# Substitutions in a minibinder against a mannosaminyltransferase

The target is N-acetylglucosaminyldiphosphoundecaprenol N-acetyl-beta-D-mannosaminyltransferase.

Target sequence: MNNQSPTQPVDILGIPFENTTEKDFQAILHNVINQHQNTFVVTANPEIVMYAKANPDYEKLITTADYIVPDGIGIIMGAKMLKTPLKERVTGYDLFVHLLEWGNANQKSAYFVGAQPAVIRKLKKVVQENYPFLTIAGTHDGYFGDDRNIVHDIKRTQPDMVFVATGYPKQEAFINKNRRAADALWIGIGGSFDVLAGTVKRAPKAWQKMHLEWLYRVVKEPSRFGRLMVLPKYLWQIVKQKYSRKSRRAQ

Starting binder sequence: SEEEKKKLKKFFDDVIEALPDDPSFEEFKRITIEEYKKTFGEGKKPTPEQVAKLMLLVLIYMAQ

Folding the sequences together gives this model.
């Protein structure tokens, strides 16, 4: 019996976040993949949390996931403010690259769904060149209404891992609907295909080291004013949650 | 500097004192701007980026 008393998830605005290091979470993923354990992972940042808070159907959808991991410094900050700190940030892109590396070393198979047609073609070539021992079970761009062919391919090939990069909410909806097609790791990773394929630059390293990558992206958007307030609004909700709990308990 | 730290602490305390019970986000934003002007001078209107940063700092201060 290998099941020990796991660390309890940390609640942030109703979303249960896995409290883990990236290294420990990687080990969890290796284990579930090797056991063919059907596993749904959400990588959530403040934008996803705020979207879930505003959209109850989406909130229900992501809380069916087996793991929700802290993909952003804002999640770490919010947990610390609630006095229930999370050990580490666990980003979807870093998990993606790690799983490609690990899958190559362990001769695993992966299916890739997402991005523009040109991007998914570039991604396939990058994966073939850099991860020659990883089996590419298949690829499909993210511009589909009818997913029956994608599901058929996944059923036929039975990949070890399914990466979905269509962004929220479409990626989580796709996974929730279709995860029965294979007993695989199913993980939503947003724009990670574009980053790996070299079609979208990550923030300069200085910004990344300072945990300001989200701000770098906001500055680049045409409607930057509204997005500038995402993190203040998120932390405002955190403060309200903290004091509202204490006020009600002090009845 | 020690003077800047003291002035910032006064600003944070003034914002917190000025907040009503159960304030809205827009009330918090407005009060932050008003107290900034009181502490740092009327000729120093904060940019949208400064407002966002000041609100973050107040929230972090409140959470300590």
């Amino acid at each position: 019996m290998n099941n020990q008393s796991p660390t309890q998830p940390v609640d942030i605005l109703g979303i249960p976040f896995e409290n883990t290091t990236e290294k420990d979470f990687q080990a969890i993923l290796h284990n579930v993949i090797n056991q063919h354990q059907n596993t749904f992972v959400v990588t959530a940042n403040p934008e996803i949390v705020m979207y879930a808070k505003a959209n109850p159907d989406y909130e229900k959808l992501i809380t069916t996931a087996d793991y929700i991991v802290p993909d952003g410094i804002g999640i770490i900050m919010g947990a610390k403010m609630l006095k229930t700190p999370l050990k580490e940030r666990v980003t979807g892109y870093d998990l993606f690259v790690h799983l490609l590396e690990w899958g190559n070393a362990n001769q695993k198979s992966a299916y890739f769904v997402g991005a523009q047609p040109a991007v998914i073609r570039k991604l396939k070539k990058v994966v073939q060149e850099n991860y020659p021992f990883l089996t590419i079970a298949g690829t499909h761009d993210g511009y589909f209404g009818d997913d029956r062919n994608i599901v058929h391919d996944i059923k036929r090939t039975q990949p070890d891992m399914v990466f979905v990069a269509t962004g929220y909410p479409k990626q989580e909806a796709f996974i929730n609907k279709n995860r029965r097609a294979a007993d695989a790791l199913w993980i939503g990773i947003g724009g990670s295909f574009d980053v790996l394929a070299g079609t979208v630059k990550r923030a300069p390293k200085a910004w990344q080291k300072m945990h300001l990558e989200w701000l770098y992206r906001v500055v680049k958007e045409p409607s930057r004013f509204g997005r500038l307030m995402v993190l203040p609004k998120y932390l405002w909700q955190i403060v309200k949650q903290k004091y509202s709990r204490k006020s009600r308990r002090a009845q | 500097s020690e003077e800047e730290k003291k002035k910032l602490k006064k600003f944070f305390d003034d914002v917190i004192e000025a907040l009503p019970d159960d304030p809205s986000f827009e009330e918090f934003k407005r009060i932050t701007i008003e107290e900034y002007k009181k502490t740092f001078g009327e000729g120093k209107k904060p940019t949208p980026e400064q407002v966002a940063k000041l609100m973050l700092l107040v929230l972090i201060y409140m959470a300590q």

All structures and binding outcomes here are computed predictions, not experimental measurements.

## 1. L56V

Leu56, in the binder's third helix, packs against target Leu231, Pro232 and Leu235. With valine there, predicted affinity is higher, and this mutant becomes the template. Val56 keeps the same partners, so the contacts alone do not explain the gain; a shorter side chain may simply fit this hydrophobic patch more comfortably.

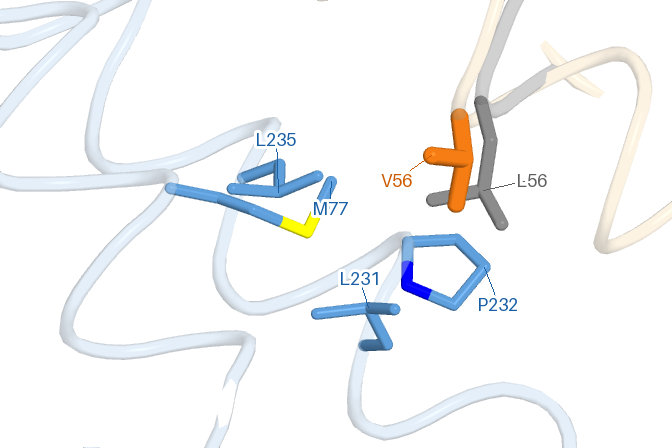
L56V beside target Leu231, Pro232 and Leu235, with the old side chain gray, the new one orange and target residues blue. Here and below, any dashes link polar atoms that lie close in one sampled model; only those that persist from model to model count as bonds in the text.

## 2. P48M and V56I

Both positions lie in helix 3, where Pro48 starts out against target Phe225 and Val56 rests on Leu231, Pro232 and Leu235. The mutant ranks about level with the template, which stays. Met48 only grazes target Leu228 and Met229, Ile56 keeps valine's partners, and binder Leu59 loses contact with Pro232. The added bulk seems to bring little useful packing.

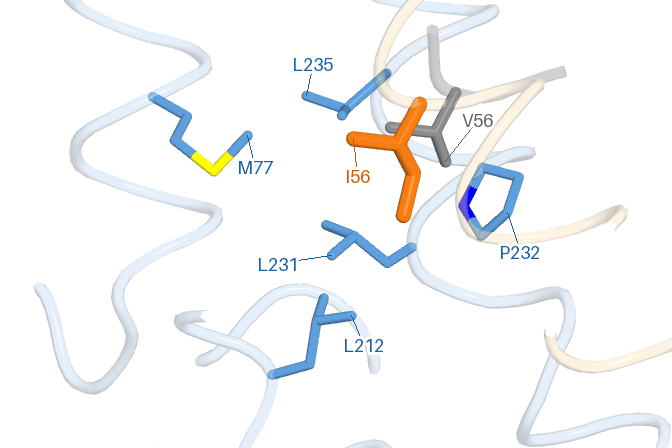
V56I with target Leu231, Pro232 and Leu235.

## 3. A63W

Ala63, near the end of helix 3, touches target Met81 and makes a backbone hydrogen bond to Lys242. Predicted affinity is far lower with tryptophan, and the substitution is dropped. No reliable binding pose emerges. Most likely the indole ring cannot fit where a methyl group sits close to the target.

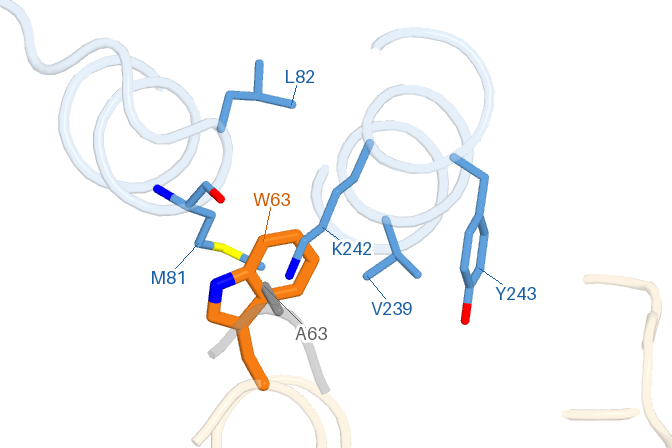
A63W with target Met81, Lys242 and Tyr243.

## 4. L19Y and F25W

Binder Leu19 is a loop residue with no stable target contact, while Phe25, in helix 2, lies against target Met229, Pro232, Lys233 and Trp236. This pair ranks far lower and is discarded. The binder docks differently: Trp25 meets target Trp207, and Tyr19 touches Met77 and forms a backbone hydrogen bond to Lys80. Tryptophan may be too large for the phenylalanine site, though either substitution could drive the move.

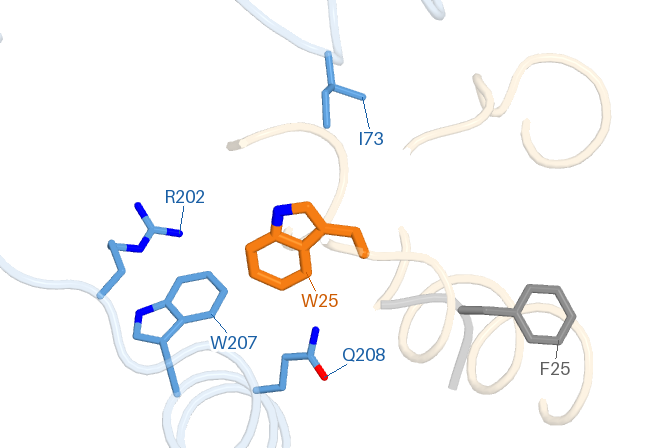
F25W in superimposed binders, with target Ile73, Arg202, Trp207 and Gln208.

## 5. V51I

Val51, in helix 3, contacts target Met229. Isoleucine leaves predicted affinity essentially unchanged, so the template keeps valine. Ile51 meets the same methionine, and its extra carbon apparently finds nothing more to cover.

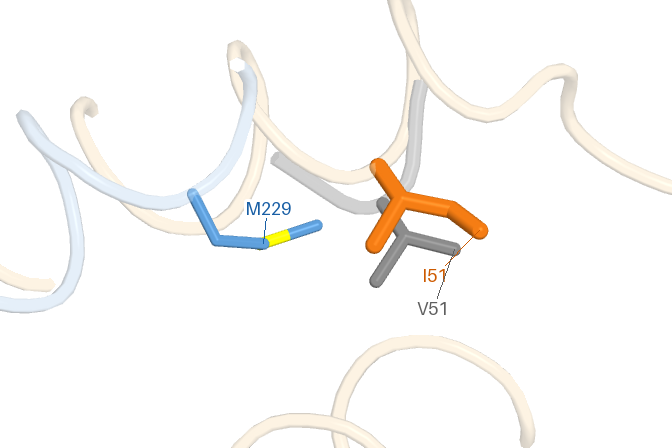
V51I with target Met229.

## 6. P23Y

Pro23 sits in the loop before helix 2, against target Trp236. The tyrosine mutant ranks lower and is not kept. Tyr23 still reaches Trp236, but binder Phe28 no longer does. A plausible reading is that the large new ring crowds the tryptophan and disrupts its existing packing.

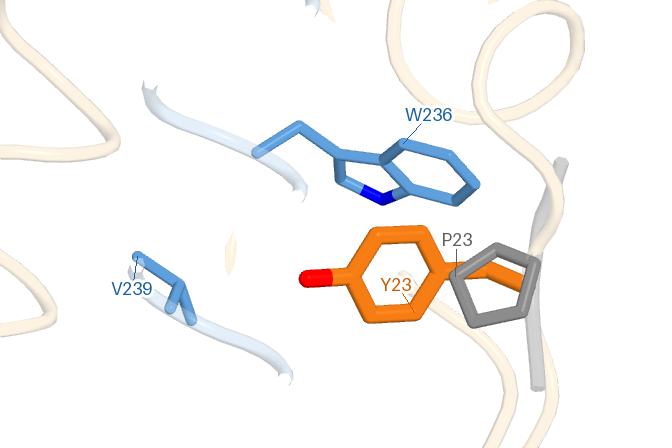
P23Y with target Trp236 and Val239.

## 7. F28Y

Phe28 contacts target Trp236 from helix 2. Adding a hydroxyl makes little difference to the ranking, and the template stands. Tyr28 holds on to Trp236, although binder Leu59 loses Pro232. The aromatic ring common to both residues probably supplies the useful contact.

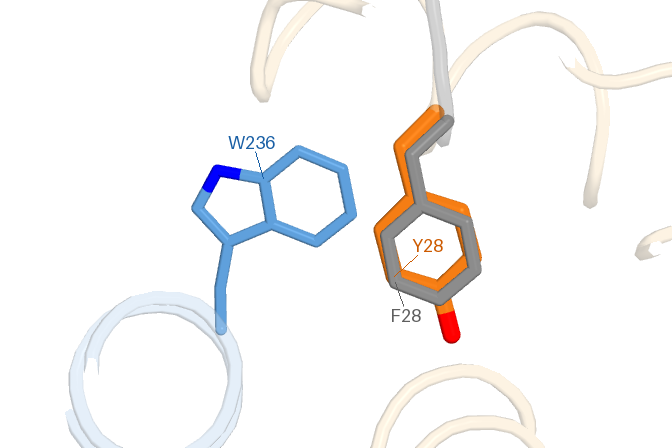
F28Y with target Trp236.

## 8. P23A and E49A

Loop residue Pro23 rests on target Trp236, and Glu49, early in helix 3, lightly touches target Val219 and Leu228. Predicted affinity is higher for the double alanine mutant, which becomes the template, with Val56 retained. Ala23 still contacts Trp236, while Ala49 brushes Leu215 and Leu228. Removing a carboxylate from greasy surroundings could help, as could freeing the loop from proline's constraint, but neither substitution is tested alone.

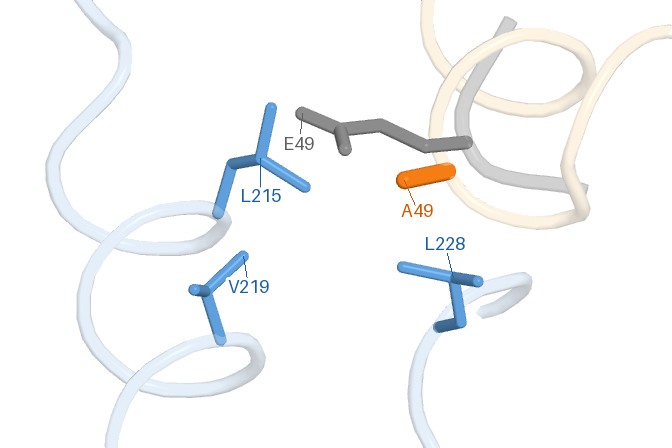
E49A with target Leu215, Val219 and Leu228.

## 9. K53L and L57S

Neither Lys53 nor Leu57, both in helix 3, contacts the target consistently. The mutant ranks about the same, and neither substitution is carried forward. Leu53 just reaches target Leu212, Ser57 makes no lasting contact, and binder Lys29 comes away from Met229. Both positions appear peripheral to the interface.

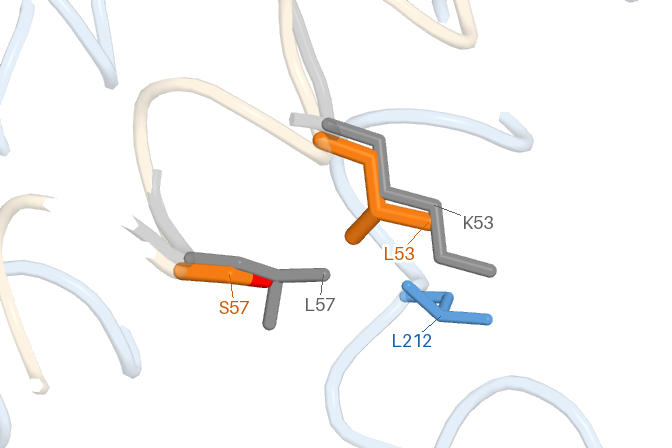
K53L and L57S with target Leu212.

## 10. F25L and A63L

Phe25 spans target Met229, Pro232, Lys233 and Trp236, while Ala63 adjoins Met81 and bonds through its backbone to Lys242. With leucine at both, predicted affinity is far lower, and the template is unchanged. The binder has no dependable pose. Crowding at 63 would agree with the A63W result, but losing the broad aromatic face at 25 could matter as much.

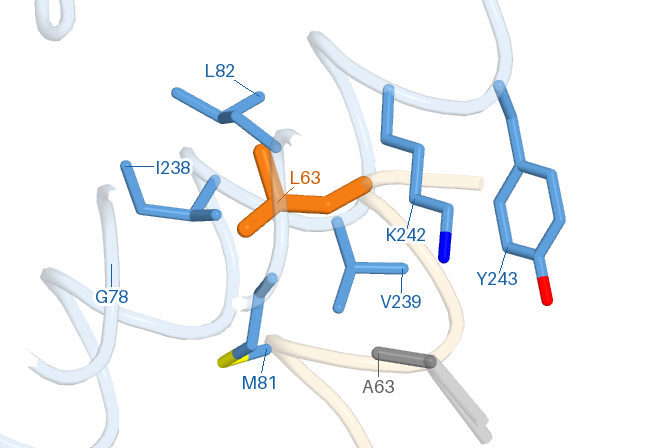
A63L overlaid on the template's pose, with target Met81, Leu82, Lys242 and Tyr243.

## 11. S24T and P46L

These are both binder loop positions: Ser24 skims target Trp236, and Pro46 has no persistent partner. The ranking hardly moves, so the template remains. Thr24 skims the tryptophan just as serine does, and Leu46 finds no steady contact, which probably explains the indifference.

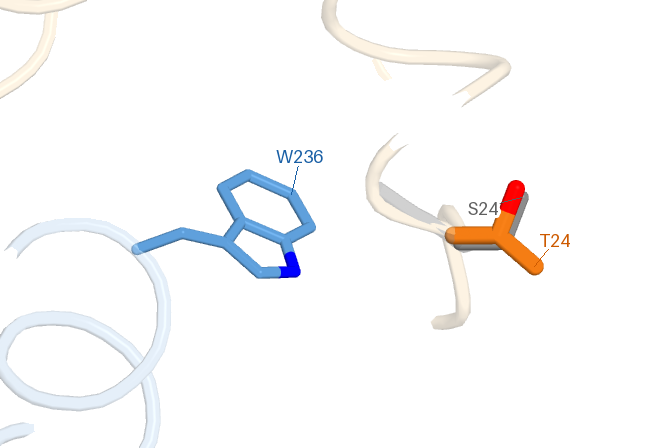
S24T with target Trp236.

## 12. F25L and V56R

Phe25 and Val56 both touch target Pro232, the former alongside Met229, Lys233 and Trp236, the latter alongside Leu231 and Leu235. The mutant ranks far lower and is set aside. Its placement on the target is uncertain. Burying a long, charged arginine among leucines should be costly, but F25L also appears in mutant 10, so the loss cannot be assigned to arginine alone.

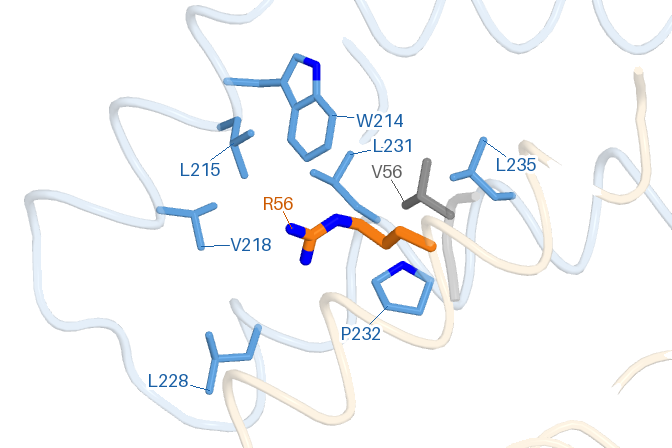
V56R with target Trp214, Leu231, Pro232 and Leu235.

## 13. A52L and I60V

Along helix 3, Ala52 nestles against target Trp214, Leu228 and Met229, and Ile60 packs against Met77. Predicted affinity is lower, so the template keeps both residues. Leu52 contacts Leu228 and Pro232 but gives up Trp214 and Met229, and binder Val51 also loses Met229. Val60 scarcely reaches Met77. Leucine may wedge the helices apart while valine leaves a gap, though their effects are not separated.

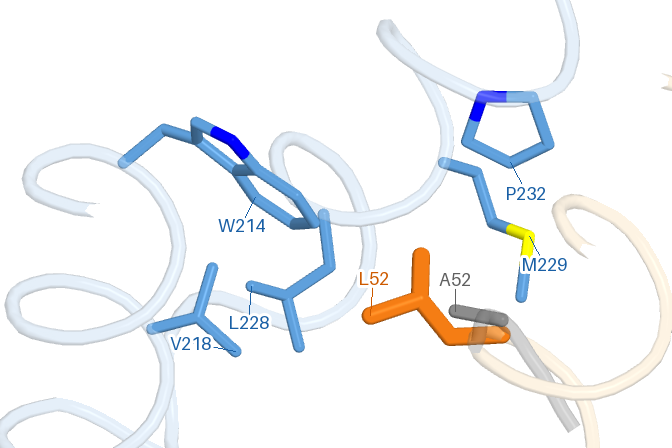
A52L with target Trp214, Leu228, Met229 and Pro232.

## 14. K29R and P48I

Lys29, in helix 2, lies against target Met229, and in this template Pro48 only grazes Leu228 and Met229. The mutant ranks alongside the template and does not replace it. Ile48 packs against target Phe225 and Leu228, but Arg29 has only a slight hold on Met229, and binder Met62 loses its backbone hydrogen bond to Tyr243. The gains and losses may cancel.

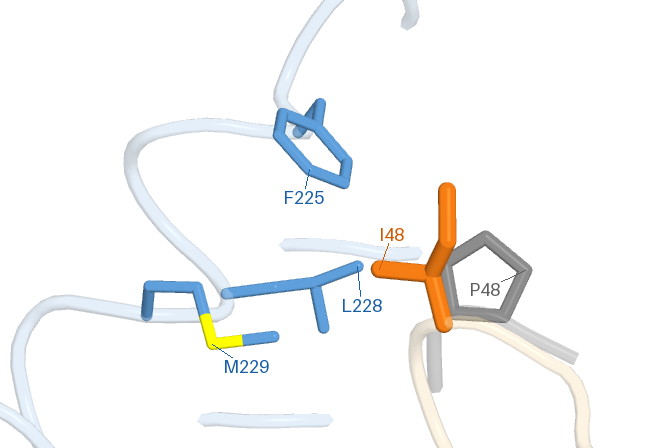
P48I with target Phe225, Leu228 and Met229.

## 15. A23M and S24D

In the loop before helix 2, Ala23 packs against target Trp236 and Ser24 brushes it. Here predicted affinity is far lower, and the pair is dropped. The binder shifts, leaving both Met23 and Asp24 in only marginal contact with Trp236. Together with P23Y, this suggests limited room at 23, although the new negative charge at 24 may also contribute.

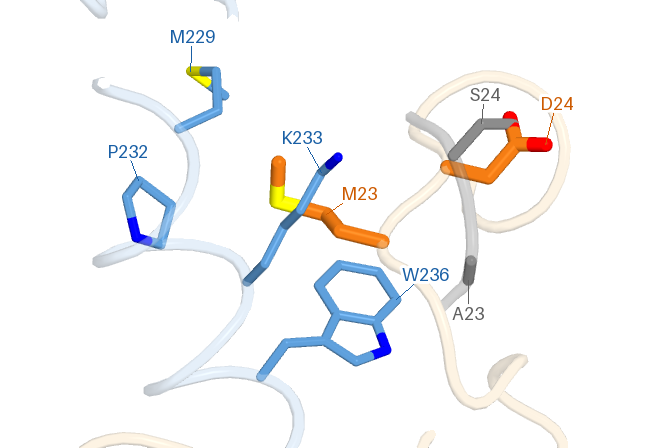
A23M and S24D in superimposed binders, with target Met229, Pro232, Lys233 and Trp236.

## 16. P48V

Pro48, at the start of helix 3, makes glancing contact with target Leu228 and Met229. Valine gives a comparable predicted affinity, and proline stays. Val48 packs against Leu228, while the backbone hydrogen bond from binder Met62 to Tyr243 disappears. As with isoleucine, closer packing here may be offset at the far end of the helix.

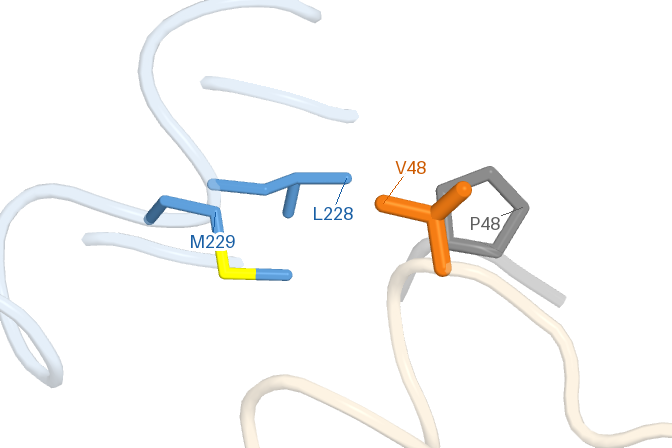
P48V with target Leu228 and Met229.

## 17. T32V and K53P

Thr32 in helix 2 and Lys53 in helix 3 both lack stable target contacts. The mutant ranks much like the template, which is retained. Neither new residue engages the target, though binder Met55 gains contact with Pro232. Proline often destabilizes a helix, and the contacts do not explain its tolerance here.

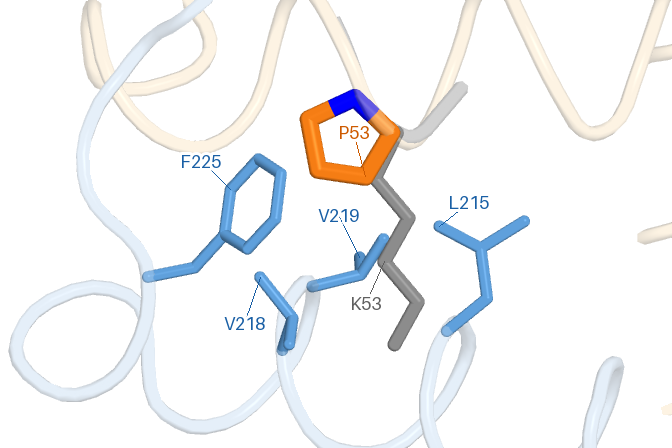
K53P in superimposed binders, with target Leu215, Val218, Val219 and Phe225.

## What the target wants from a binder

The best design is mutant 8, carrying P23A, E49A and L56V. It ranks far higher than the starting binder, and its interface is predicted with confidence.

Final binder sequence: SEEEKKKLKKFFDDVIEALPDDASFEEFKRITIEEYKKTFGEGKKPTPAQVAKLMVLVLIYMAQ

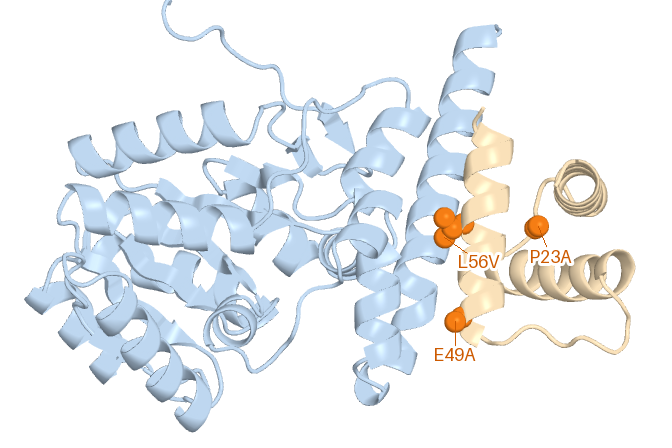
The final complex, with the target pale blue, the binder pale orange and side chains that differ from the start shown as orange spheres.

The predictions favor close hydrophobic packing along the target's helical surface from Leu228 to Tyr243. Binder helix 3 supplies much of it: Val51 and Met55 meet Met229, Ala52 fits against Trp214, Leu228 and Met229, Val56 covers Leu231, Pro232 and Leu235, and Leu59 reaches Pro232, Leu235, Trp236 and Val239. Farther along, binder Ile60 and Ala63 contact target Met77 and Met81, while the backbones of Met62 and Ala63 hydrogen-bond to Tyr243 and Lys242. From the loop and helix 2, binder Ala23, Phe25 and Phe28 gather around target Trp236, with Phe25 and Lys29 also touching Met229.

On the binder, the favored pattern is small side chains at 23, 52 and 63, a compact branched hydrophobe at 56, isoleucine at 60, phenylalanine at 25 and an aromatic ring at 28. Alanine at 49 accompanies a predicted gain, while the substitutions tried at 32, 46, 48, 51, 53 and 57 change little. The predictions argue most directly against large rings at 23 and 63. They also caution against replacing Phe25, enlarging Ala52, shortening Ile60 or placing charge at 24 or 56, though that evidence comes only from paired substitutions.